# Reshaping a minibinder for General stress protein 26

Our target was General stress protein 26 from Nitrosospira.

Target sequence: MQIEEQHDAALKKVAEMVGDTKFAMLTIMERDGTLRSRPMSTMQLDADGNLWFFTSQSSLKFVEGQRQWQVNLCYVRTDKQDCLSISGSAQFVHDNEKMKDLWTPEIKSWFPNGLDDPDLTLLKVSIVEAEYWDGPR

Starting binder sequence: SPPPKVIVIPSNDPLAPPGWKSVRVFTEAEYARVKKEQLRDLLAKGDLKAAREVAESVLRNAPKDLAEEVVREAIEKHLQ

The two are predicted to dock like this:
Amino acid sequence: MQIEEQHDAALKKVAEMVGDTKFAMLTIMERDGTLRSRPMSTMQLDADGNLWFFTSQSSLKFVEGQRQWQVNLCYVRTDKQDCLSISGSAQFVHDNEKMKDLWTPEIKSWFPNGLDDPDLTLLKVSIVEAEYWDGPR
Amino acid sequence: SPPPKVIVIPSNDPLAPPGWKSVRVFTEAEYARVKKEQLRDLLAKGDLKAAREVAESVLRNAPKDLAEEVVREAIEKHLQ
């Protein structure tokens, strides 16, 4: 396999796992130093290597005094016997046009007030490293 | 638009569950940033053996131009 084909395959694998997995577990370090995980629905993996999520600004209790935080996202496909760990840098992004672009009707069950909810925002996770594992066949 | 260029490193982690294979993927920019920082820290601590091992790994895993930039910049900053 040529080097360029290996790189293309690796990027496709990461994108496939992200796109095929309904929920990823996002792990953050909270203000008390506890590592805590919660399910998040990935809205987009963009061409620059960022993952985008709707979230409640008040519900993510990141360590204060910072604008960016180290996080982990874990995607698991039990039917495919593979898993993906993403190490990334998270930040809140308040962008109404981006929120409109990413909005789907399914999100309203999580955010009933929709785009008018003042606590609704986007979490942007810039990928630092993606590591995936394939299980035995 | 074309996908970003990446560094792809097959892993042989002996602690991985039996029969599992892993692959690590970085963008070139993030790989360079992480490895420069790692080299700088090891050189500042005087851990020259570990620094050499990291430099050799970078030269093995990254395109030649990127690898030389990473190693050269870390060494030059240390010598200031």

Nothing was measured in a lab: the structures were computed, and every outcome was judged from a predicted interface.

## Round 1

We began by changing Glu37 to Gln in the binder's first helix, and predicted binding stayed about the same. This removed a negative charge, but neither version could be placed reliably on the target. The starting design remained the incumbent, our best so far.

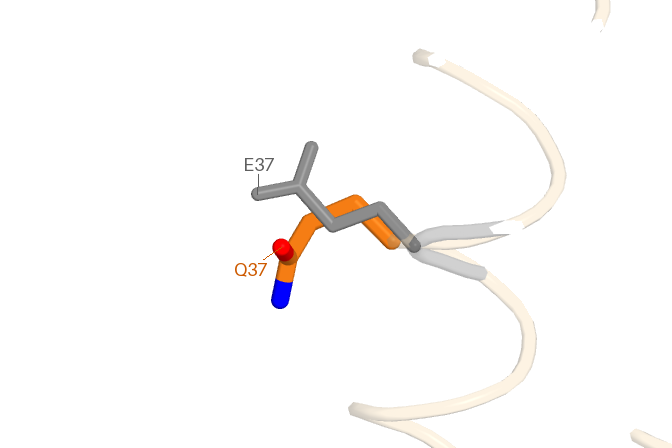
Glu37 to Gln, with the old side chain gray and the new one orange; target residues, blue in close-ups, are too distant to appear here. Throughout, dashed lines are the polar contacts of just the one model drawn; some don't hold up in repeat predictions, and the text doesn't count them.

## Round 2

Next came Ser1 to Tyr and Trp20 to Thr in the binder's loops, with Val25 to Tyr in its second strand. The result was expected to be a weaker binder. With no dependable docking before or after, we had no contacts to explain why.

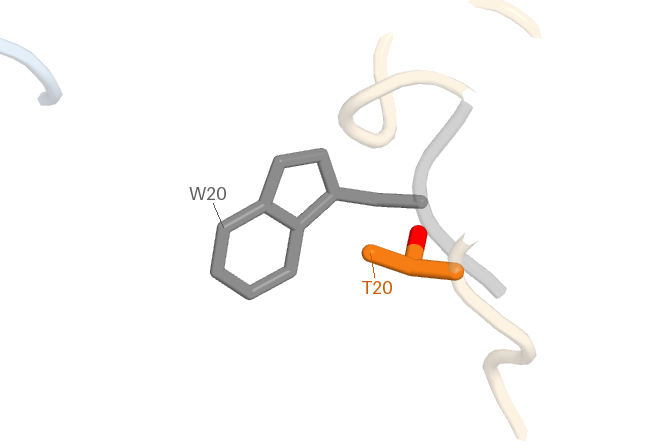
Trp20 to Thr, with the old binder laid onto the new pose and no target residue nearby.

## Round 3

Changing Ile7 to Ser in the first strand gave what was expected to be a stronger binder, and it became the incumbent. The complex now took a credible shape, although the serine only grazed target His7. So faint a contact explained little; perhaps losing a bulky hydrophobic group let the strand settle differently.

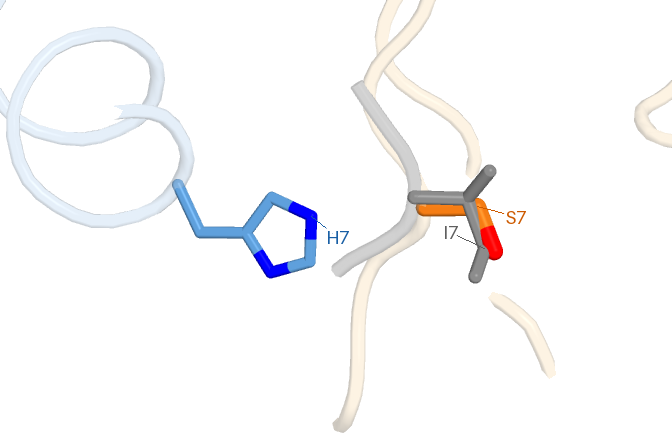
Ile7 to Ser, beside target His7.

## Round 4

We then combined Ser22 to Trp and Val23 to Met in the second strand with Val34 to Trp in the first helix. The prediction was a far weaker binder.

In the incumbent, Ser22 lay against target Trp133, Val23 touched target Tyr132 and hydrogen-bonded with it backbone to backbone, and Val34 skimmed target Gln70, Ser89 and Val128. The variant had no reliable placement. Every replacement was larger, which suggested crowding without singling out a culprit.

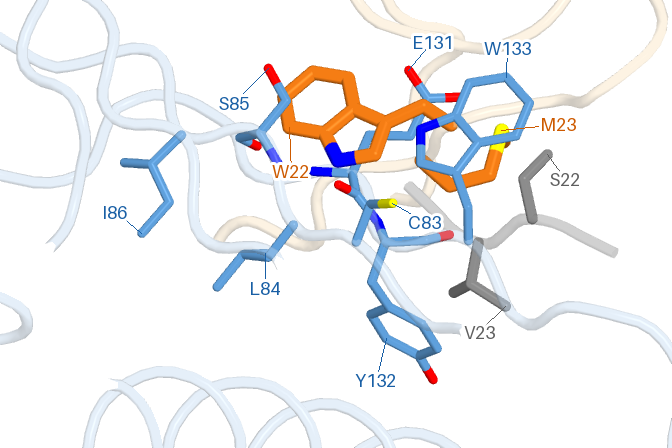
Ser22 to Trp and Val23 to Met, laid onto the earlier pose near target Cys83 through Ile86 and Glu131 through Trp133.

## Round 5

With Ala16 to Tyr, in a loop, we had a design expected to bind more weakly. The alanine had rested on target Trp133, whereas the tyrosine left the docking uncertain. A methyl group probably fitted beside that ring better than another ring could.

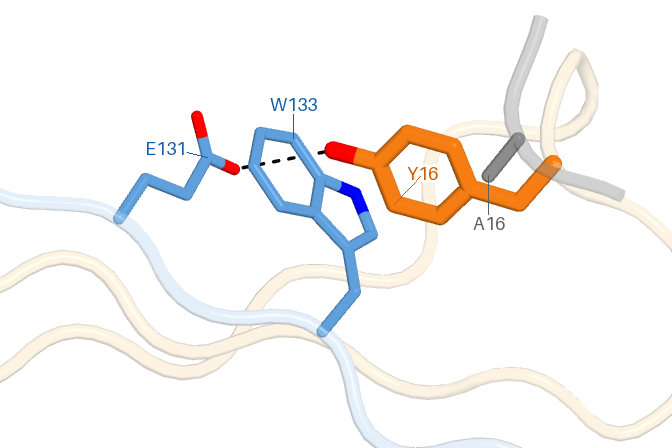
Ala16 to Tyr, near target Glu131 and Trp133.

## Round 6

What about Asn61 to Arg, in the second helix? This was expected to be a stronger binder, and we kept it. The asparagine had no lasting contact with the target, while the long, positively charged arginine formed salt bridges with target Glu129 and Glu131. Binder Arg24 lost its own bridge to target Glu129, but the exchange apparently paid.

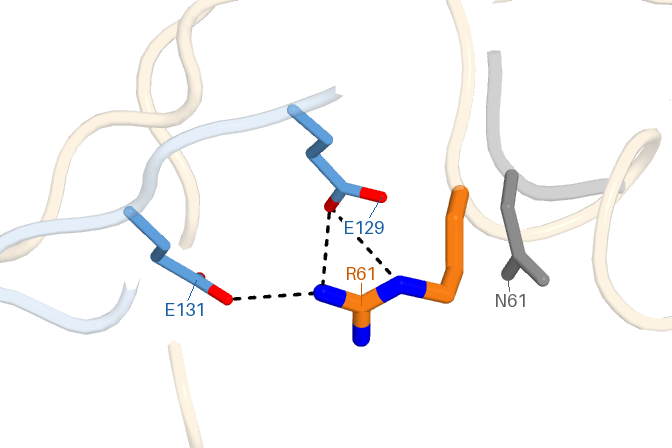
Asn61 to Arg, with target Glu129 and Glu131.

## Round 7

Here we changed Val8 to Leu in the first strand, Asp13 to Leu in a loop and Val34 to Tyr in the first helix. Predicted binding became far weaker.

Binder Val8 had leaned on target His7 and Ala10, Asp13 had hydrogen-bonded to target Trp133, and Val34 had met target Val128. Afterwards, no trustworthy arrangement remained. Added bulk or the missing hydrogen bond could have mattered, but this round could not separate them.

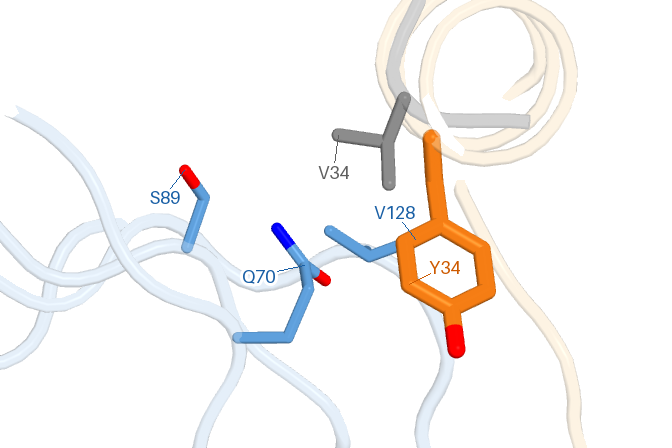
Val34 to Tyr, laid onto the earlier pose beside target Gln70, Ser89 and Val128.

## Round 8

Thr27 to Val, in the second strand, made for a stronger predicted binder and a new incumbent. Threonine had hydrogen-bonded to the backbone of target Ile127. Valine nestled against that residue instead, keeping the backbone hydrogen bond with target Val128. These side chains are similar in shape, with a methyl in place of a hydroxyl, so the site seemed to prefer hydrophobic contact.

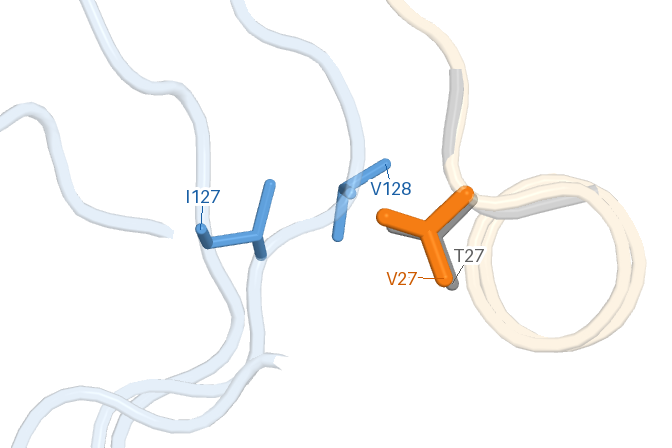
Thr27 to Val, with target Ile127 and Val128.

## Round 9

Ala50 to Gly, in the second helix, left expected binding essentially unchanged. Neither residue engaged the target consistently. Glycine tends to loosen helices, but no cost was evident, and the incumbent stayed.

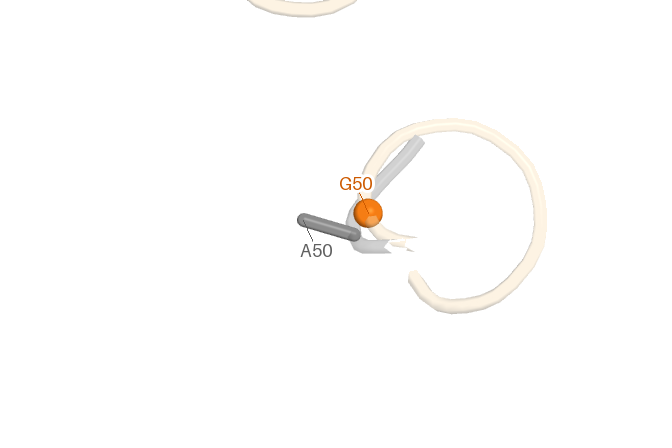
Ala50 to Gly, with no target residue close enough to show.

## Round 10

When we changed Tyr31 to Val in the first helix, a far weaker binder was predicted. Tyrosine had lain on target Val128; valine met target Asp48 instead.

Contacts shifted elsewhere too. Binder Pro4, Val6 and Val8 lost target Asp48, Leu11 and Gln6, respectively, and gains such as a backbone hydrogen bond from binder Glu28 to target Val128 did not compensate. The large ring may have helped set the whole binder's orientation.

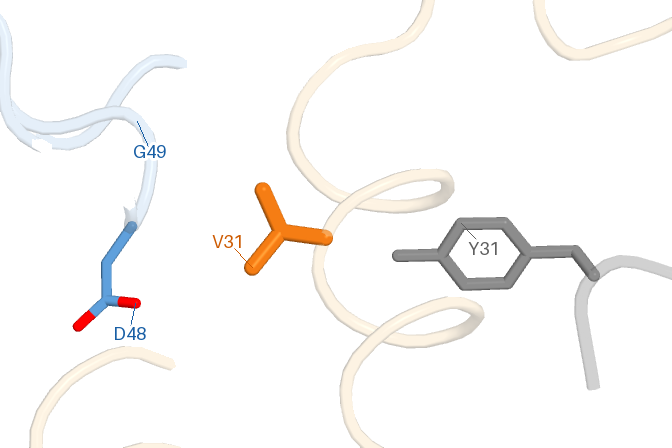
Tyr31 to Val, with the old binder laid onto the new pose near target Asp48 and Gly49.

## Round 11

Back in the second strand, Phe26 to Arg was expected to weaken binding. Arginine kept phenylalanine's contact with target Glu129 and added a salt bridge to it. Elsewhere, binder Ser22 gained a hydrogen bond to target Glu131, and binder Arg33 replaced Glu30 in bonding to target Ser89, but binder Val8 left target Gln6 and Ala10.

So a new salt bridge was no guarantee. Possibly binder Arg61 already served this acidic patch well enough.

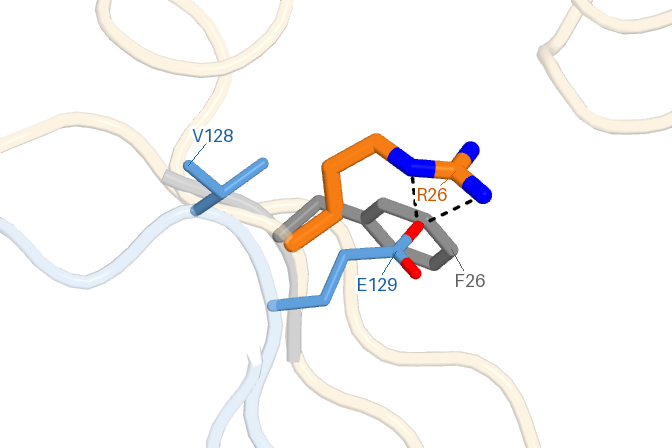
Phe26 to Arg, beside target Val128 and Glu129.

## Round 12

Along the same strand we tried Val23 to Leu, which was expected to be a far weaker binder. Valine had paired its backbone with target Tyr132 and sat against that residue; with leucine, the binder found no convincing position. Valine branches close to the backbone and favors strands, so both shape and size may have counted.

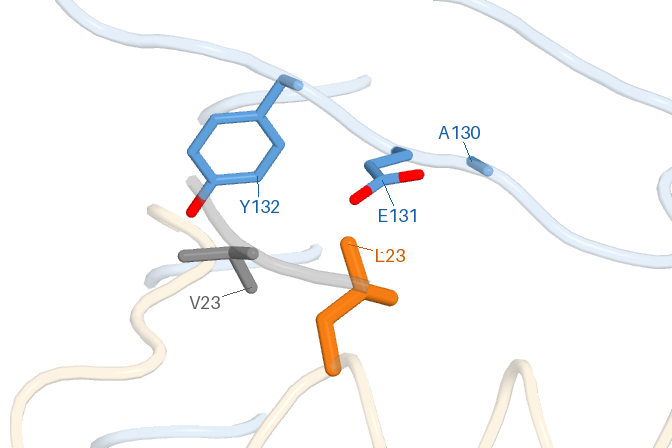
Val23 to Leu, laid onto the earlier pose by target Ala130, Glu131 and Tyr132.

## Round 13

We revisited the loop change Asp13 to Leu, now alone, and the forecast was much weaker binding. Aspartate had only brushed target Trp133 in this incumbent. Leucine made fuller contact, while binder Val8 lost target Gln6. Those differences hardly explained so large a drop, though aspartate may have supported the loop's shape.

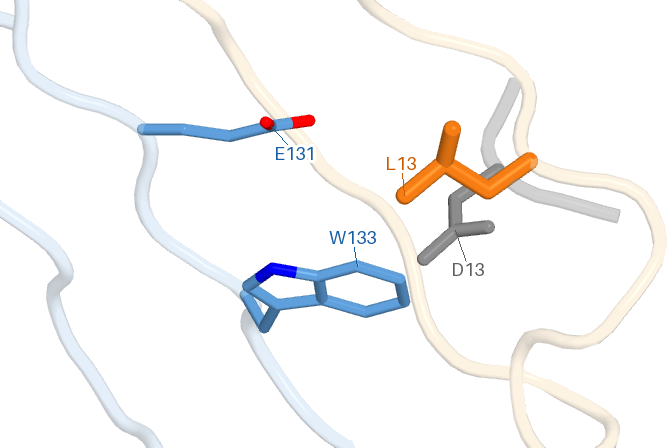
Asp13 to Leu, near target Glu131 and Trp133.

## Round 14

Taken by itself, Val25 to Tyr in the second strand yielded a weaker predicted binder. The backbone hydrogen bond with target Ala130 survived, and the ring reached target Ala10, Val14 and Ala130. Binder Pro3 and Val6 also gained contacts. However, binder Val8, Trp20 and Val23 lost their packing against target Gln6, Gln81 and Tyr132, respectively. Accommodating the ring may have disturbed the surrounding fit.

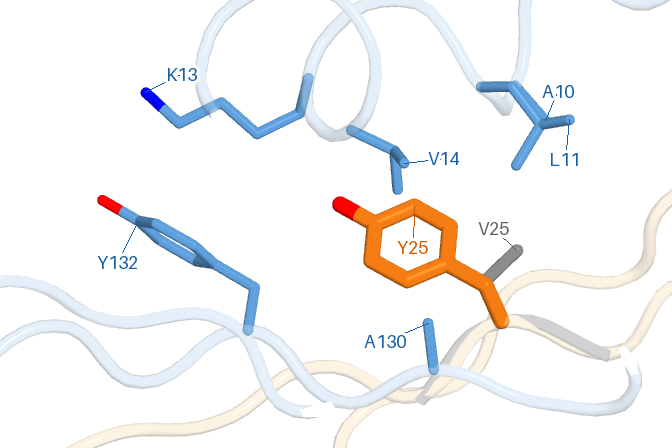
Val25 to Tyr, among target Ala10, Leu11, Lys13, Val14, Ala130 and Tyr132.

## Round 15

After Lys21 to Val, also in the second strand, the binder was expected to be about as strong as before. Both residues paired with the backbone of target Asp134, suggesting that the side chain mattered less here. Binder Val8 lost target Gln6 without evident penalty. We retained the incumbent.

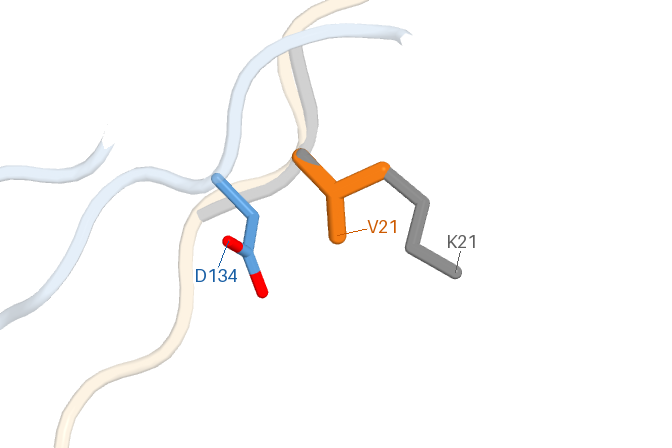
Lys21 to Val, beside target Asp134.

## Round 16

We made Val8 to Ala in the first strand, Ala29 to Gly in the first helix and Glu69 to Ala in the third. Together they were expected to give a stronger binder, which became the incumbent.

Binder Val8 had contacted target Gln6, His7 and Ala10, whereas alanine just reached Ala10. Meanwhile binder Pro3, Val6 and Val25 settled onto target His7, Asp8 and Ala10, respectively. Binder positions 29 and 69 had no persistent target contact in either design. The smaller residue at position 8 may have let its neighbors approach, but no change was tested alone.

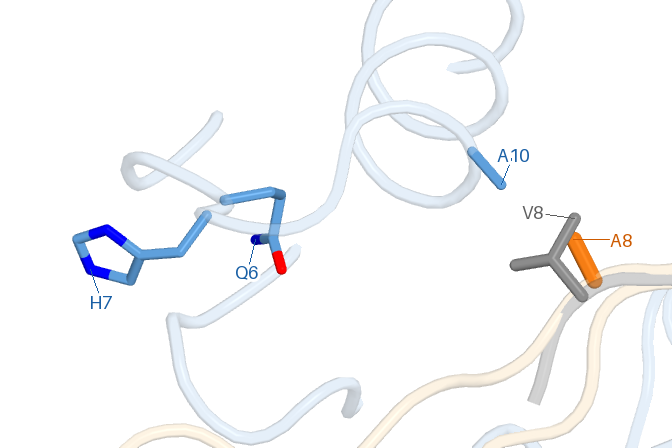
Val8 to Ala, with target Gln6, His7 and Ala10.

## Round 17

We changed Ala16 to Ile in a loop, along with Tyr31 to Arg and Arg33 to Asp in the first helix. The expectation was a far weaker binder.

In the incumbent, Ala16 touched target Trp133, Tyr31 lay across target Val128 and Glu129, and Arg33 hydrogen-bonded to target Gln68. The variant could not be docked with confidence. Earlier rounds made binder positions 16 and 31 plausible suspects, but the charge reversal could also have contributed.

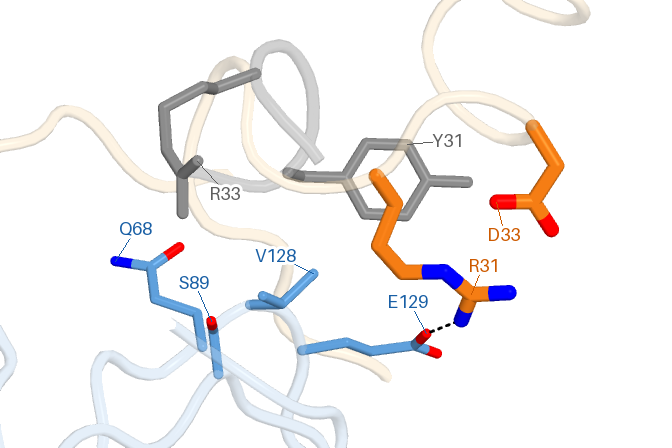
Tyr31 to Arg and Arg33 to Asp, near target Gln68, Ser89, Val128 and Glu129.

## What the predictions favored

The best design came from round 16 and was expected to be a far stronger binder than the start, with a confidently modelled interface. It carried Ile7 to Ser, Val8 to Ala, Thr27 to Val, Ala29 to Gly, Asn61 to Arg and Glu69 to Ala.

Final binder sequence: SPPPKVSAIPSNDPLAPPGWKSVRVFVEGEYARVKKEQLRDLLAKGDLKAAREVAESVLRRAPKDLAEAVVREAIEKHLQ

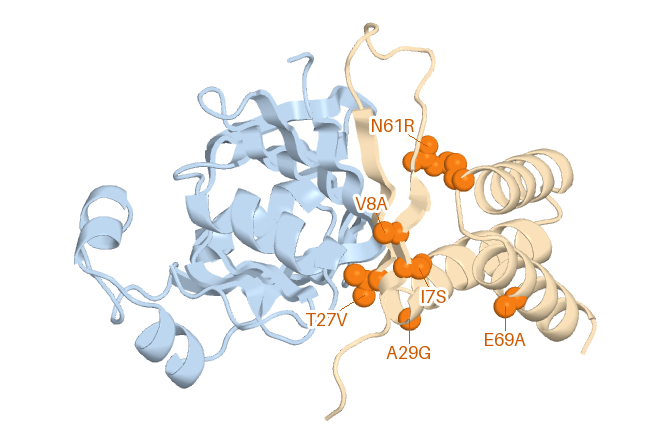
The final complex, with the target pale blue, the binder pale orange and side chains that differ from the start as orange spheres.

So what did this target want? The predictions favored a binder strand pairing its backbone, at positions 21, 23, 25 and 27, with target Asp134, Tyr132, Ala130 and Val128. Valine suited 23, 25 and 27, while 21 accepted lysine or valine.

Around target Trp133, the favored binder kept small Ala16 and Ser22, polar Asp13 and the broad ring of Trp20, although Ser22 and Trp20 were never changed alone. It placed aromatic Phe26 and Tyr31 by target Glu129 and Val128, and offered Arg24 and Arg61 to the target's glutamates. Near the target's N-terminus, it had a small residue at position 7 and, with less certain benefit, at 8.

The predictions argued against enlarging binder positions 16, 23 or 25, putting leucine at 13, or giving up the rings at 26 and 31, even when the replacement offered an attractive new contact.